A binder for this site on GNAT10, a chloroplast acetyltransferase from Arabidopsis thaliana, has to suit two kinds of surface at once. The target offers an oily stretch of phenylalanines, where burial away from water matters, alongside charged side chains that call for polar partners.

The target sequence: CASTESLTSLTQNNAAEIELKYLVSQHGWDVRRLNRDDEDEIRRVSLVQAEAFHIPLALFDDFFFMFFQAEVLSALLYKLKNSPPDRYACLVAEQTSETETLSSSSVVGVVDVTAQTESSVLRYFPGVEEYLYVSGLAVSKSQRRKKMASTLLKACDVLCYLWGFKLLALRAYEDDAAARNLYSNAGYSVVETDPLWTSTWIGRKRRVLMSKRFS

The starting design, an 86-residue helical minibinder: DPEARELAWEALELMSEGEFEEALEILDEAIKINPENAKAYLRLGLVLALMGRHDEAVRAFERAVEVAPTDPLAKLALEIAKEALE

Modelled complex:
């Protein structure tokens, strides 16, 4: 019987992640996993996340934004600390560079990918026991934002394959046509057309469940 | 309290993803379970302030100060929310 130790050692997580820095490189965007040992990058990612959902206030915006960013950072740190590395990833996008810089200031887009088993999704997919959930897609104001977002979504596909999942899922606001078009162009299809029948009609914004299957 | 901790995490995650309306609902539930949870009131006030609902934010921050009178963040947030309301 032949030794398997050399092949196995080449696939160790840390070494493999270092050698395979980028999951997807296309359209001038490189997407990789957040470097959890880089405190400046983690802080930069929390800023990108906070900025994506912030509507500037007329007064005291700096205080409330800083407070919000601290909460976003806490959420990110919690996920990094408490999630196995093959069940959660924060993916980051940066502009392709010929000099191969690793500056954390270059991160301008992010998305979270989390393994989940929620019945609210699984009830539509008999035989599927778990799936990857895509959330928190956030891109900074920049040129070619749609290509950056599509590249982030392509990296989600790569993780889905690498982690052995058959299903990607996400939710988009019903009234956000730009986001729904983005996801549709990335191969997601509406699974449930009834945020109207499963959600309250009391002024809450509704979301639609979308999915992408792999054979 | 495990149930309150789970709700606090859920609210934090929703806030971090910009799901402010849903975060408010979870925070209200967390407060019903533990009305002495200063962090829940602080997060409620923050989300309300970010949505521009300053009068409601003041009331949430007032509750945070009542529950945790020595918390400097609660005091500062209340002061600032009152000035934003004016």
């Amino acid at each position: 019987c032949a030794s398997t130790e050399s092949l196995t050692s080449l696939t160790q997580n840390n070494a493999a992640e270092i050698e395979l820095k980028y999951l997807v490189s296309q359209h001038g965007w490189d997407v990789r996993r957040l470097n959890r040992d880089d405190e400046d990058e983690i802080r930069r990612v929390s800023l990108v996340q906070a900025e994506a959902f912030h509507i500037p206030l007329a007064l005291f915006d700096d205080f409330f934004f800083m407070f919000f960013q601290a909460e976003v950072l806490s959420a990110l740190l919690y996920k990094l600390k408490n999630s196995p590395p093959d069940r959660y990833a924060c993916l980051v996008a940066e502009q392709t560079s010929e000099t191969e810089t690793l500056s954390s200031s270059s991160v301008v887009g992010v998305v979270d990918v989390t393994a989940q088993t929620e019945s609210s999704v699984l009830r539509y997919f008999p035989g599927v026991e778990e799936y990857l959930y895509v959330s928190g897609l956030a891109v900074s104001k920049s040129q070619r934002r749609k290509k950056m977002a599509s590249t982030l979504l392509k990296a989600c596909d790569v993780l889905c394959y690498l982690w052995g999942f058959k299903l990607l899922a996400l939710r988009a606001y019903e009234d956000d046509a730009a986001a729904r078009n983005l996801y549709s162009n990335a191969g997601y299809s509406v699974v449930e057309t009834d945020p109207l029948w499963t959600s309250t009609w009391i002024g809450r914004k509704r979301r639609v469940l979308m999915s992408k299957r792999f054979s | 309290d495990p149930e309150a901790r789970e709700l606090a995490w859920e609210a934090l995650e929703l806030m971090s993803e910009g799901e402010f309306e849903e975060a408010l609902e979870i925070l209200d539930e967390a407060i019903k379970i533990n009305p002495e949870n200063a962090k829940a009131y602080l997060r409620l006030g923050l989300v309300l302030a970010l949505m521009g609902r300053h009068d409601e934010a003041v009331r949430a921050f007032e509750r945070a100060v009542e529950v945790a009178p020595t918390d400097p963040l609660a005091k500062l947030a209340l002061e600032i929310a009152k000035e934003a309301l004016e």

The binder's third and fifth helices cover target F60, F63, F64, F67 and F68. Its first helix lies along target E71 to K79, and nearby glutamates pair with target R204 and R207. Every structure and outcome here comes from computation, and nothing has been measured at the bench. Each mutant is built on and compared with the best design so far, called the reference. Swaps always name binder residues.

The first mutant is L44K+L76Y. L44, in helix 3, has no stable contact with the target, while L76, in helix 5, rests on target F63. Predicted affinity increases slightly, and this becomes the reference. K44 also stays off the target, and Y76 keeps the F63 contact. Pairing two aromatic rings may help, though the effects of the two swaps cannot be separated.

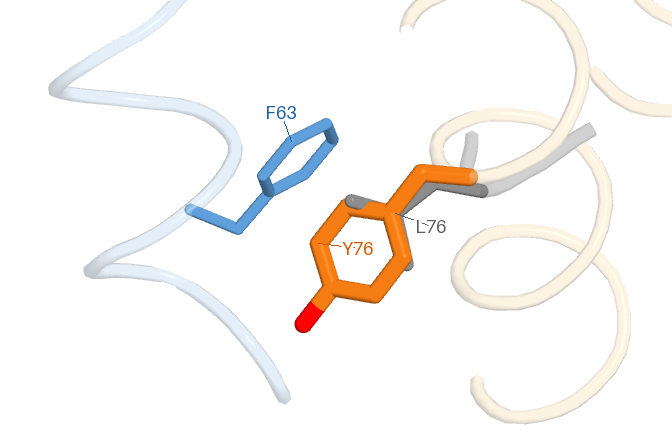
L76Y beside target F63, with the old side chain in gray, the new one in orange and the target in blue. Only one of the repeated predictions is pictured each time, with dashes for its possible hydrogen bonds; the text goes by what most predictions agree on, which may be fewer bonds.

E21L+Y76L replaces a helix 2 glutamate lying against target R204 and returns the tyrosine on F63 to leucine. Predicted affinity holds about level, so the reference stays. Both leucines keep those partners. Binder W9 and E25 gain hydrogen bonds while E19 loses one, so small effects may be cancelling.

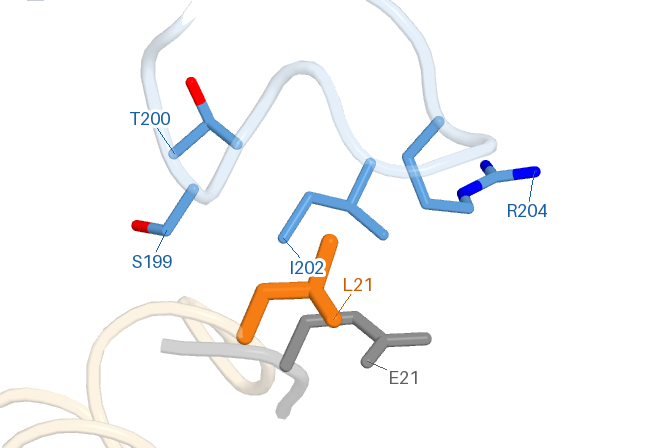
E21L with target S199, T200, I202 and R204.

E17M+Y76L pairs the same reversal with a swap in helix 1, where E17 hydrogen-bonds to target S135 but sits near the like charge of target D112. Predicted affinity decreases. M17 only grazes target F53 and S135. Losing the hydrogen bond may cost more than relieving the repulsion gains, although Y76L could share the blame.

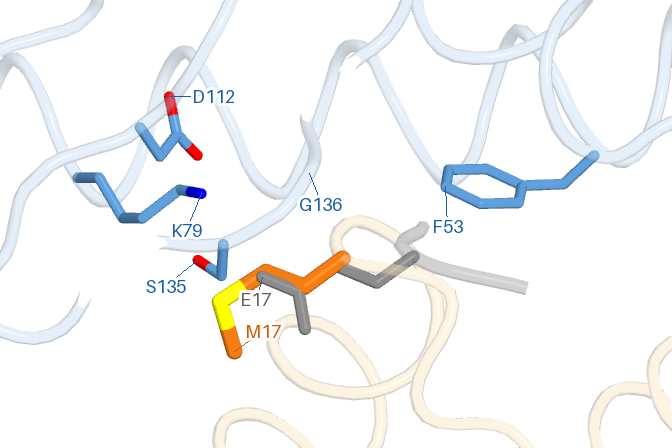
E17M among target F53, K79, D112, S135 and G136.

In L46I+Y76L, the reversal accompanies a swap of the helix 3 leucine nestled among target F64, F67 and F68. The decrease in predicted affinity is large. I46 touches the same rings, and binder E19 loses a hydrogen bond that it also lost harmlessly in E21L+Y76L, so the contacts explain little. Isoleucine branches closer to the backbone and may fit this spot less well.

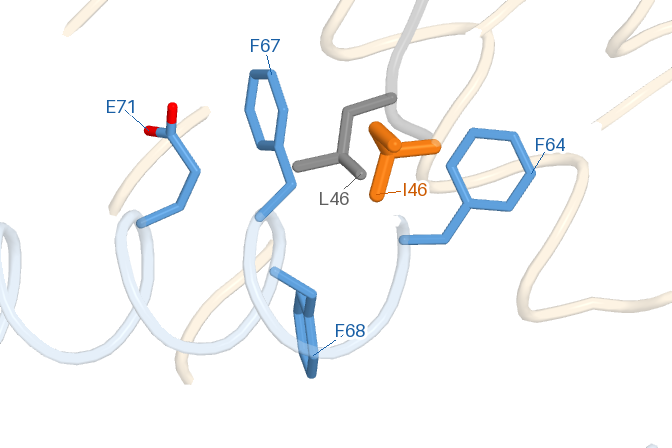
L46I with target F64, F67, F68 and E71.

E13R+L50M changes a helix 1 glutamate that brushes target K79 and a helix 3 leucine on target F64 and F68. Predicted affinity increases, and both swaps join the reference. R13 still only skims K79. M50 keeps F68 and trades F64 for the target's loop residues H54 and L57, while binder F20 picks up target I55. Methionine's longer, flexible chain plausibly helps by reaching that loop, but R13 may contribute too.

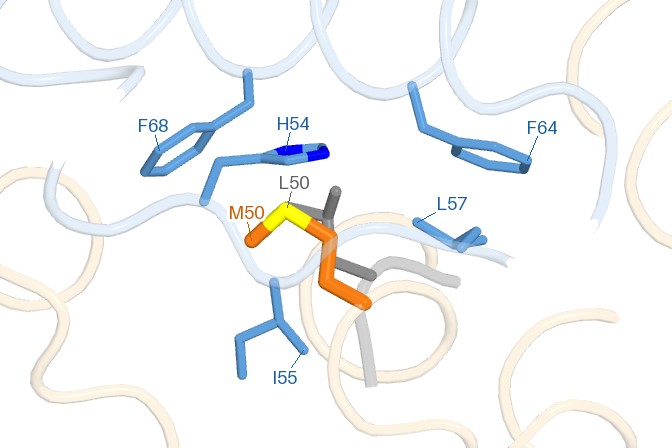
L50M with target H54, I55, L57, F64 and F68.

R13E+Y76L restores the starting residues beside target K79 and F63. Predicted affinity goes down. E13 lies closer against K79 and L76 still meets F63, but binder F20 lets go of target I55. Since M50 is still present, the result suggests that R13, Y76 or both are useful.

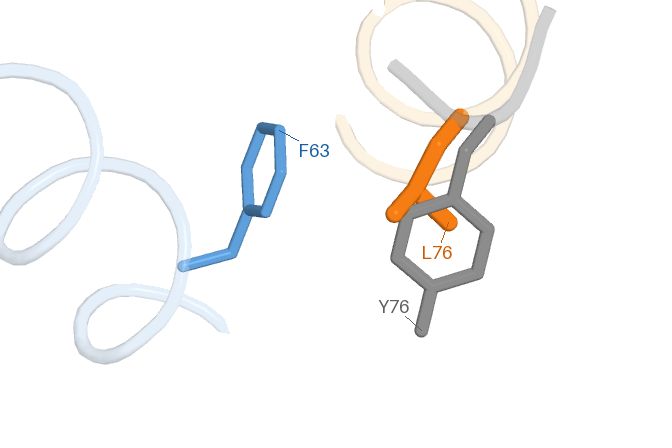
Y76L next to target F63.

A49M enlarges a helix 3 alanine that touches target F64. There is little change in predicted affinity, and the swap is not kept. M49 adds target L57, but binder I80 loses F64 and binder E17 loses a salt bridge to target K79. The extra bulk seems to redistribute contacts without improving the fit.

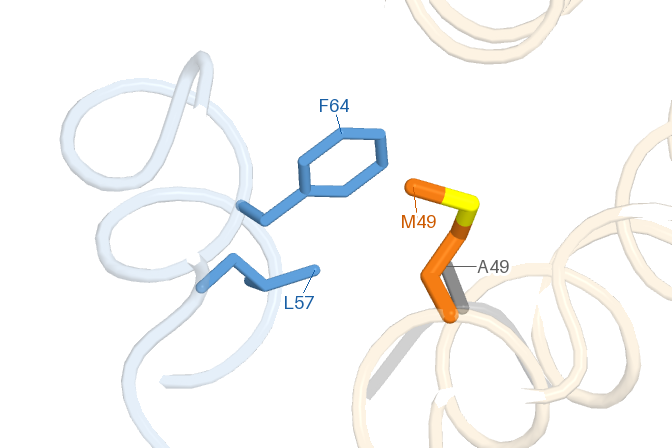
A49M with target L57 and F64.

D28E+A49M again replaces the alanine on F64 and also lengthens a helix 2 aspartate with no lasting target contact. Predicted affinity is essentially unchanged. M49 reaches target L57 as before, and binder Y76 slips off F63. E28 keeps the same charge and finds no partner, so it probably adds little.

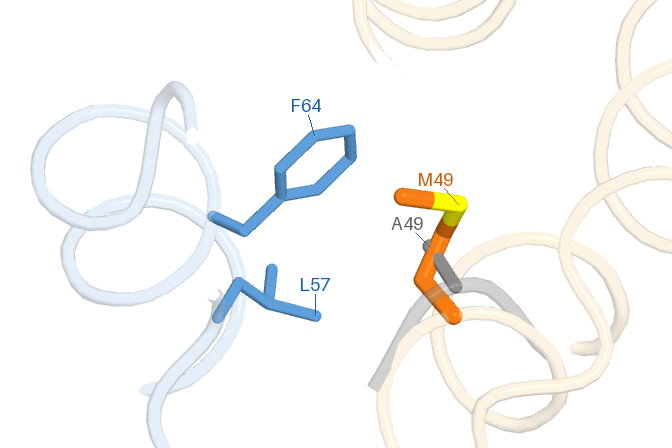
The A49M swap of D28E+A49M, beside target L57 and F64.

L12N+A49M combines that methionine with a swap at L12, which sits in helix 1 against target E71, S74 and A75. Predicted affinity falls sharply, and the binder can no longer be placed reliably on the target. A49M is neutral alone, which points to L12N. A shorter, polar asparagine likely cannot replace leucine's nonpolar packing against the target helix.

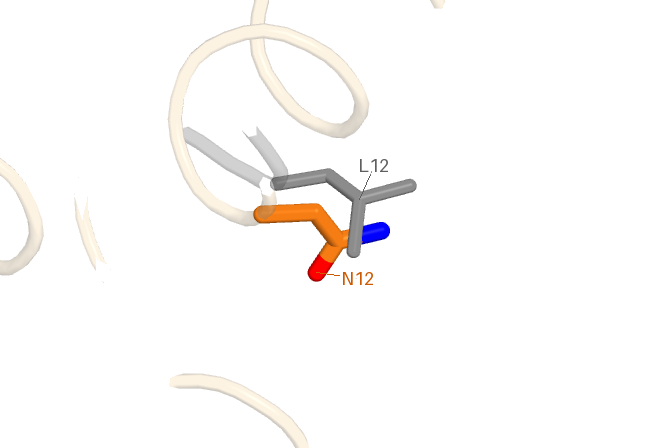
L12N, with the previous binder overlaid on the new pose.

M51K puts a charge on a helix 3 position that has no regular target partner. Predicted affinity barely moves. K51 just brushes target I55, apparently too lightly to matter.

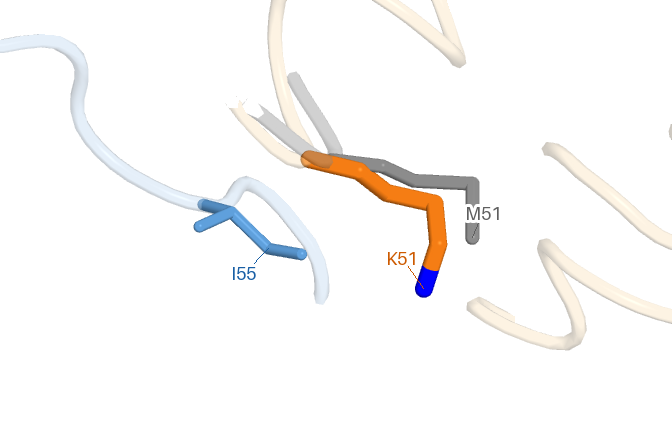
M51K near target I55.

E21W+A84L enlarges both the glutamate against target R204 and a helix 5 alanine on target F60. A slight increase in predicted affinity makes this the new reference. W21 lies against target W201 as well as R204, and L84 reaches target L57, L59, F60 and F64. Tryptophan's broad ring suits aromatic and arginine neighbours, and leucine covers more of the oily patch, so either swap could be responsible.

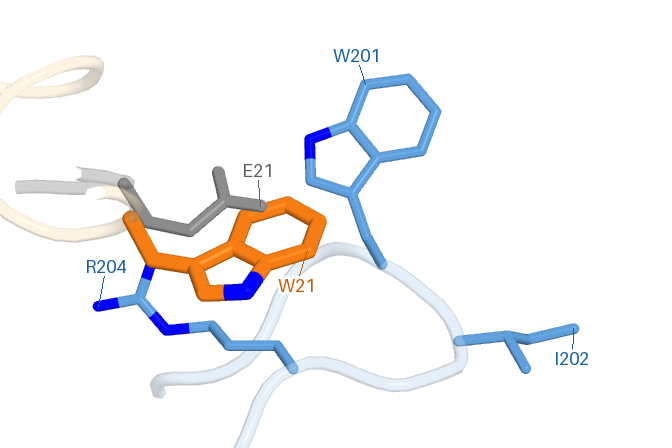
E21W with target W201, I202 and R204.

A49M+M51K revisits the alanine on F64 and the unengaged M51 in this new setting. Predicted affinity stays about the same. M49 contacts target L57 and F64, and K51 skims I55, but binder L84 loses L57 and F64. Positions 49 and 84 may be competing for one surface.

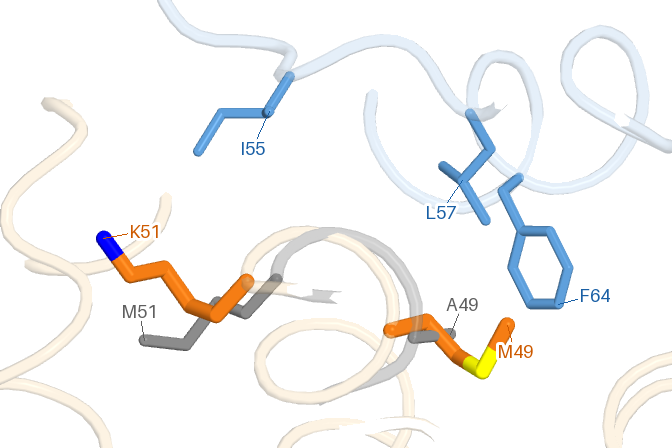
A49M+M51K with target I55, L57 and F64.

A49M+H54Y swaps that alanine along with the binder's own H54, a helix 4 residue in glancing contact with target L57. Again, predicted affinity is flat. Y54 settles onto L57 and M49 onto F64, while binder L84 gives up both, which looks like another even trade.

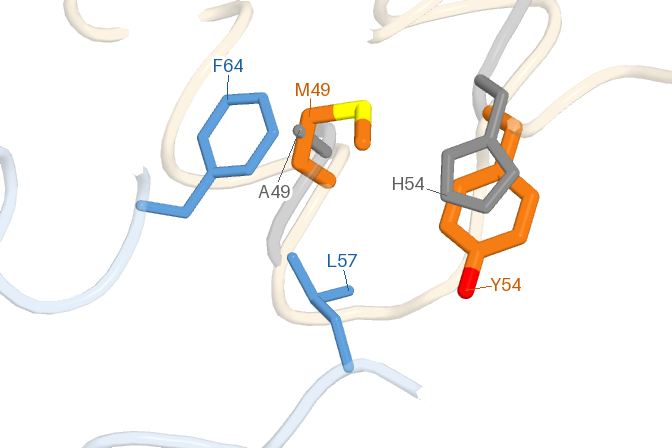
A49M+H54Y with target L57 and F64.

I26K replaces a helix 2 isoleucine that makes no consistent contact with the target. No real change in predicted affinity follows. A few contacts shift elsewhere, but K26 also stays out of the interface, which is probably why it is tolerated.

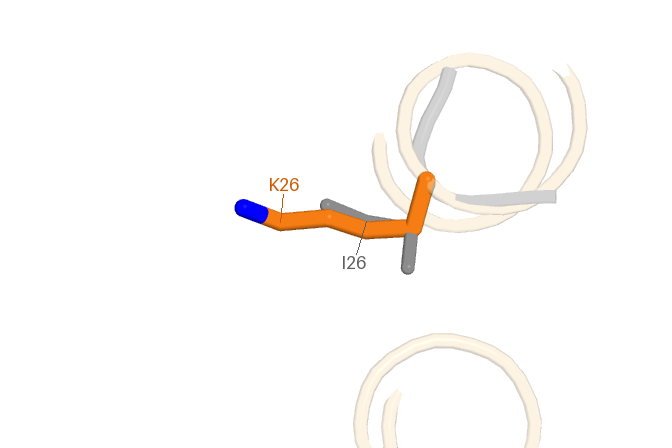
I26K, with no target residue near enough to draw.

E19W+E22W+L46V alters both kinds of surface. E19, in a loop, forms a salt bridge with target R207, E22 in helix 2 pairs with target R204 and R207, and L46 sits among F64, F67 and F68. Predicted affinity decreases steeply, leaving no trustworthy pose to inspect. Lost charge pairing and a smaller residue at 46 are both plausible causes. Valine branches near the backbone as isoleucine does, but its share of the loss is unknown.

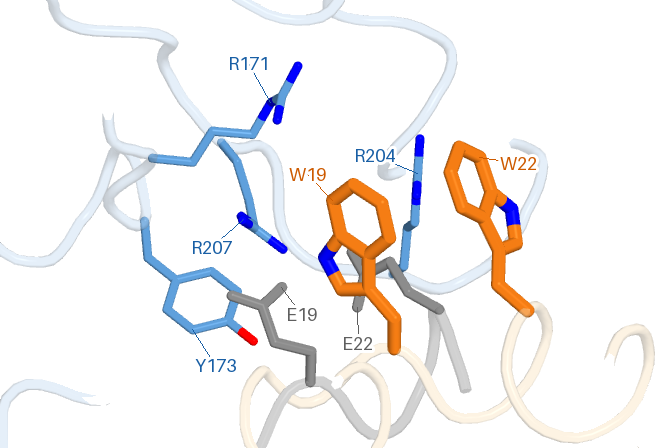
E19W and E22W with target R171, Y173, R204 and R207.

The best design overall carries E13R+E21W+L44K+L50M+L76Y+A84L. Its predicted affinity is far higher than that of the starting design, and its interface is modelled with confidence.

Its sequence: DPEARELAWEALRLMSEGEFWEALEILDEAIKINPENAKAYLRKGLVLAMMGRHDEAVRAFERAVEVAPTDPLAKYALEIAKELLE

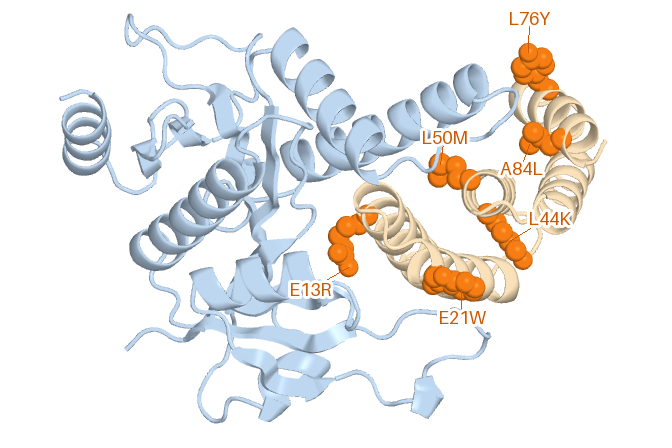
The final complex, with the target in pale blue, the binder in pale orange and the side chains that differ from the start as orange spheres.

For this target, the predictions favor a well-fitted nonpolar core, with leucine at binder position 46 among the phenylalanines and leucine at 12 against the target helix. Around it, the favored design has methionine at 50 and leucine at 84 reaching the target's H54 to F60 loop, tyrosine at 76 on target F63, tryptophan at 21 on target W201 and R204, and arginine at 13. These all arrived in paired swaps, so their individual worth is uncertain.

On the polar side, the predictions favor keeping binder glutamates at 19 and 22 opposite the target arginines, and at 17 for its hydrogen bond to target S135. They argue against a small polar residue at 12 and against isoleucine or valine at 46. Extra bulk at 49, or swaps at outlying positions 26, 28 and 51, bring no predicted gain.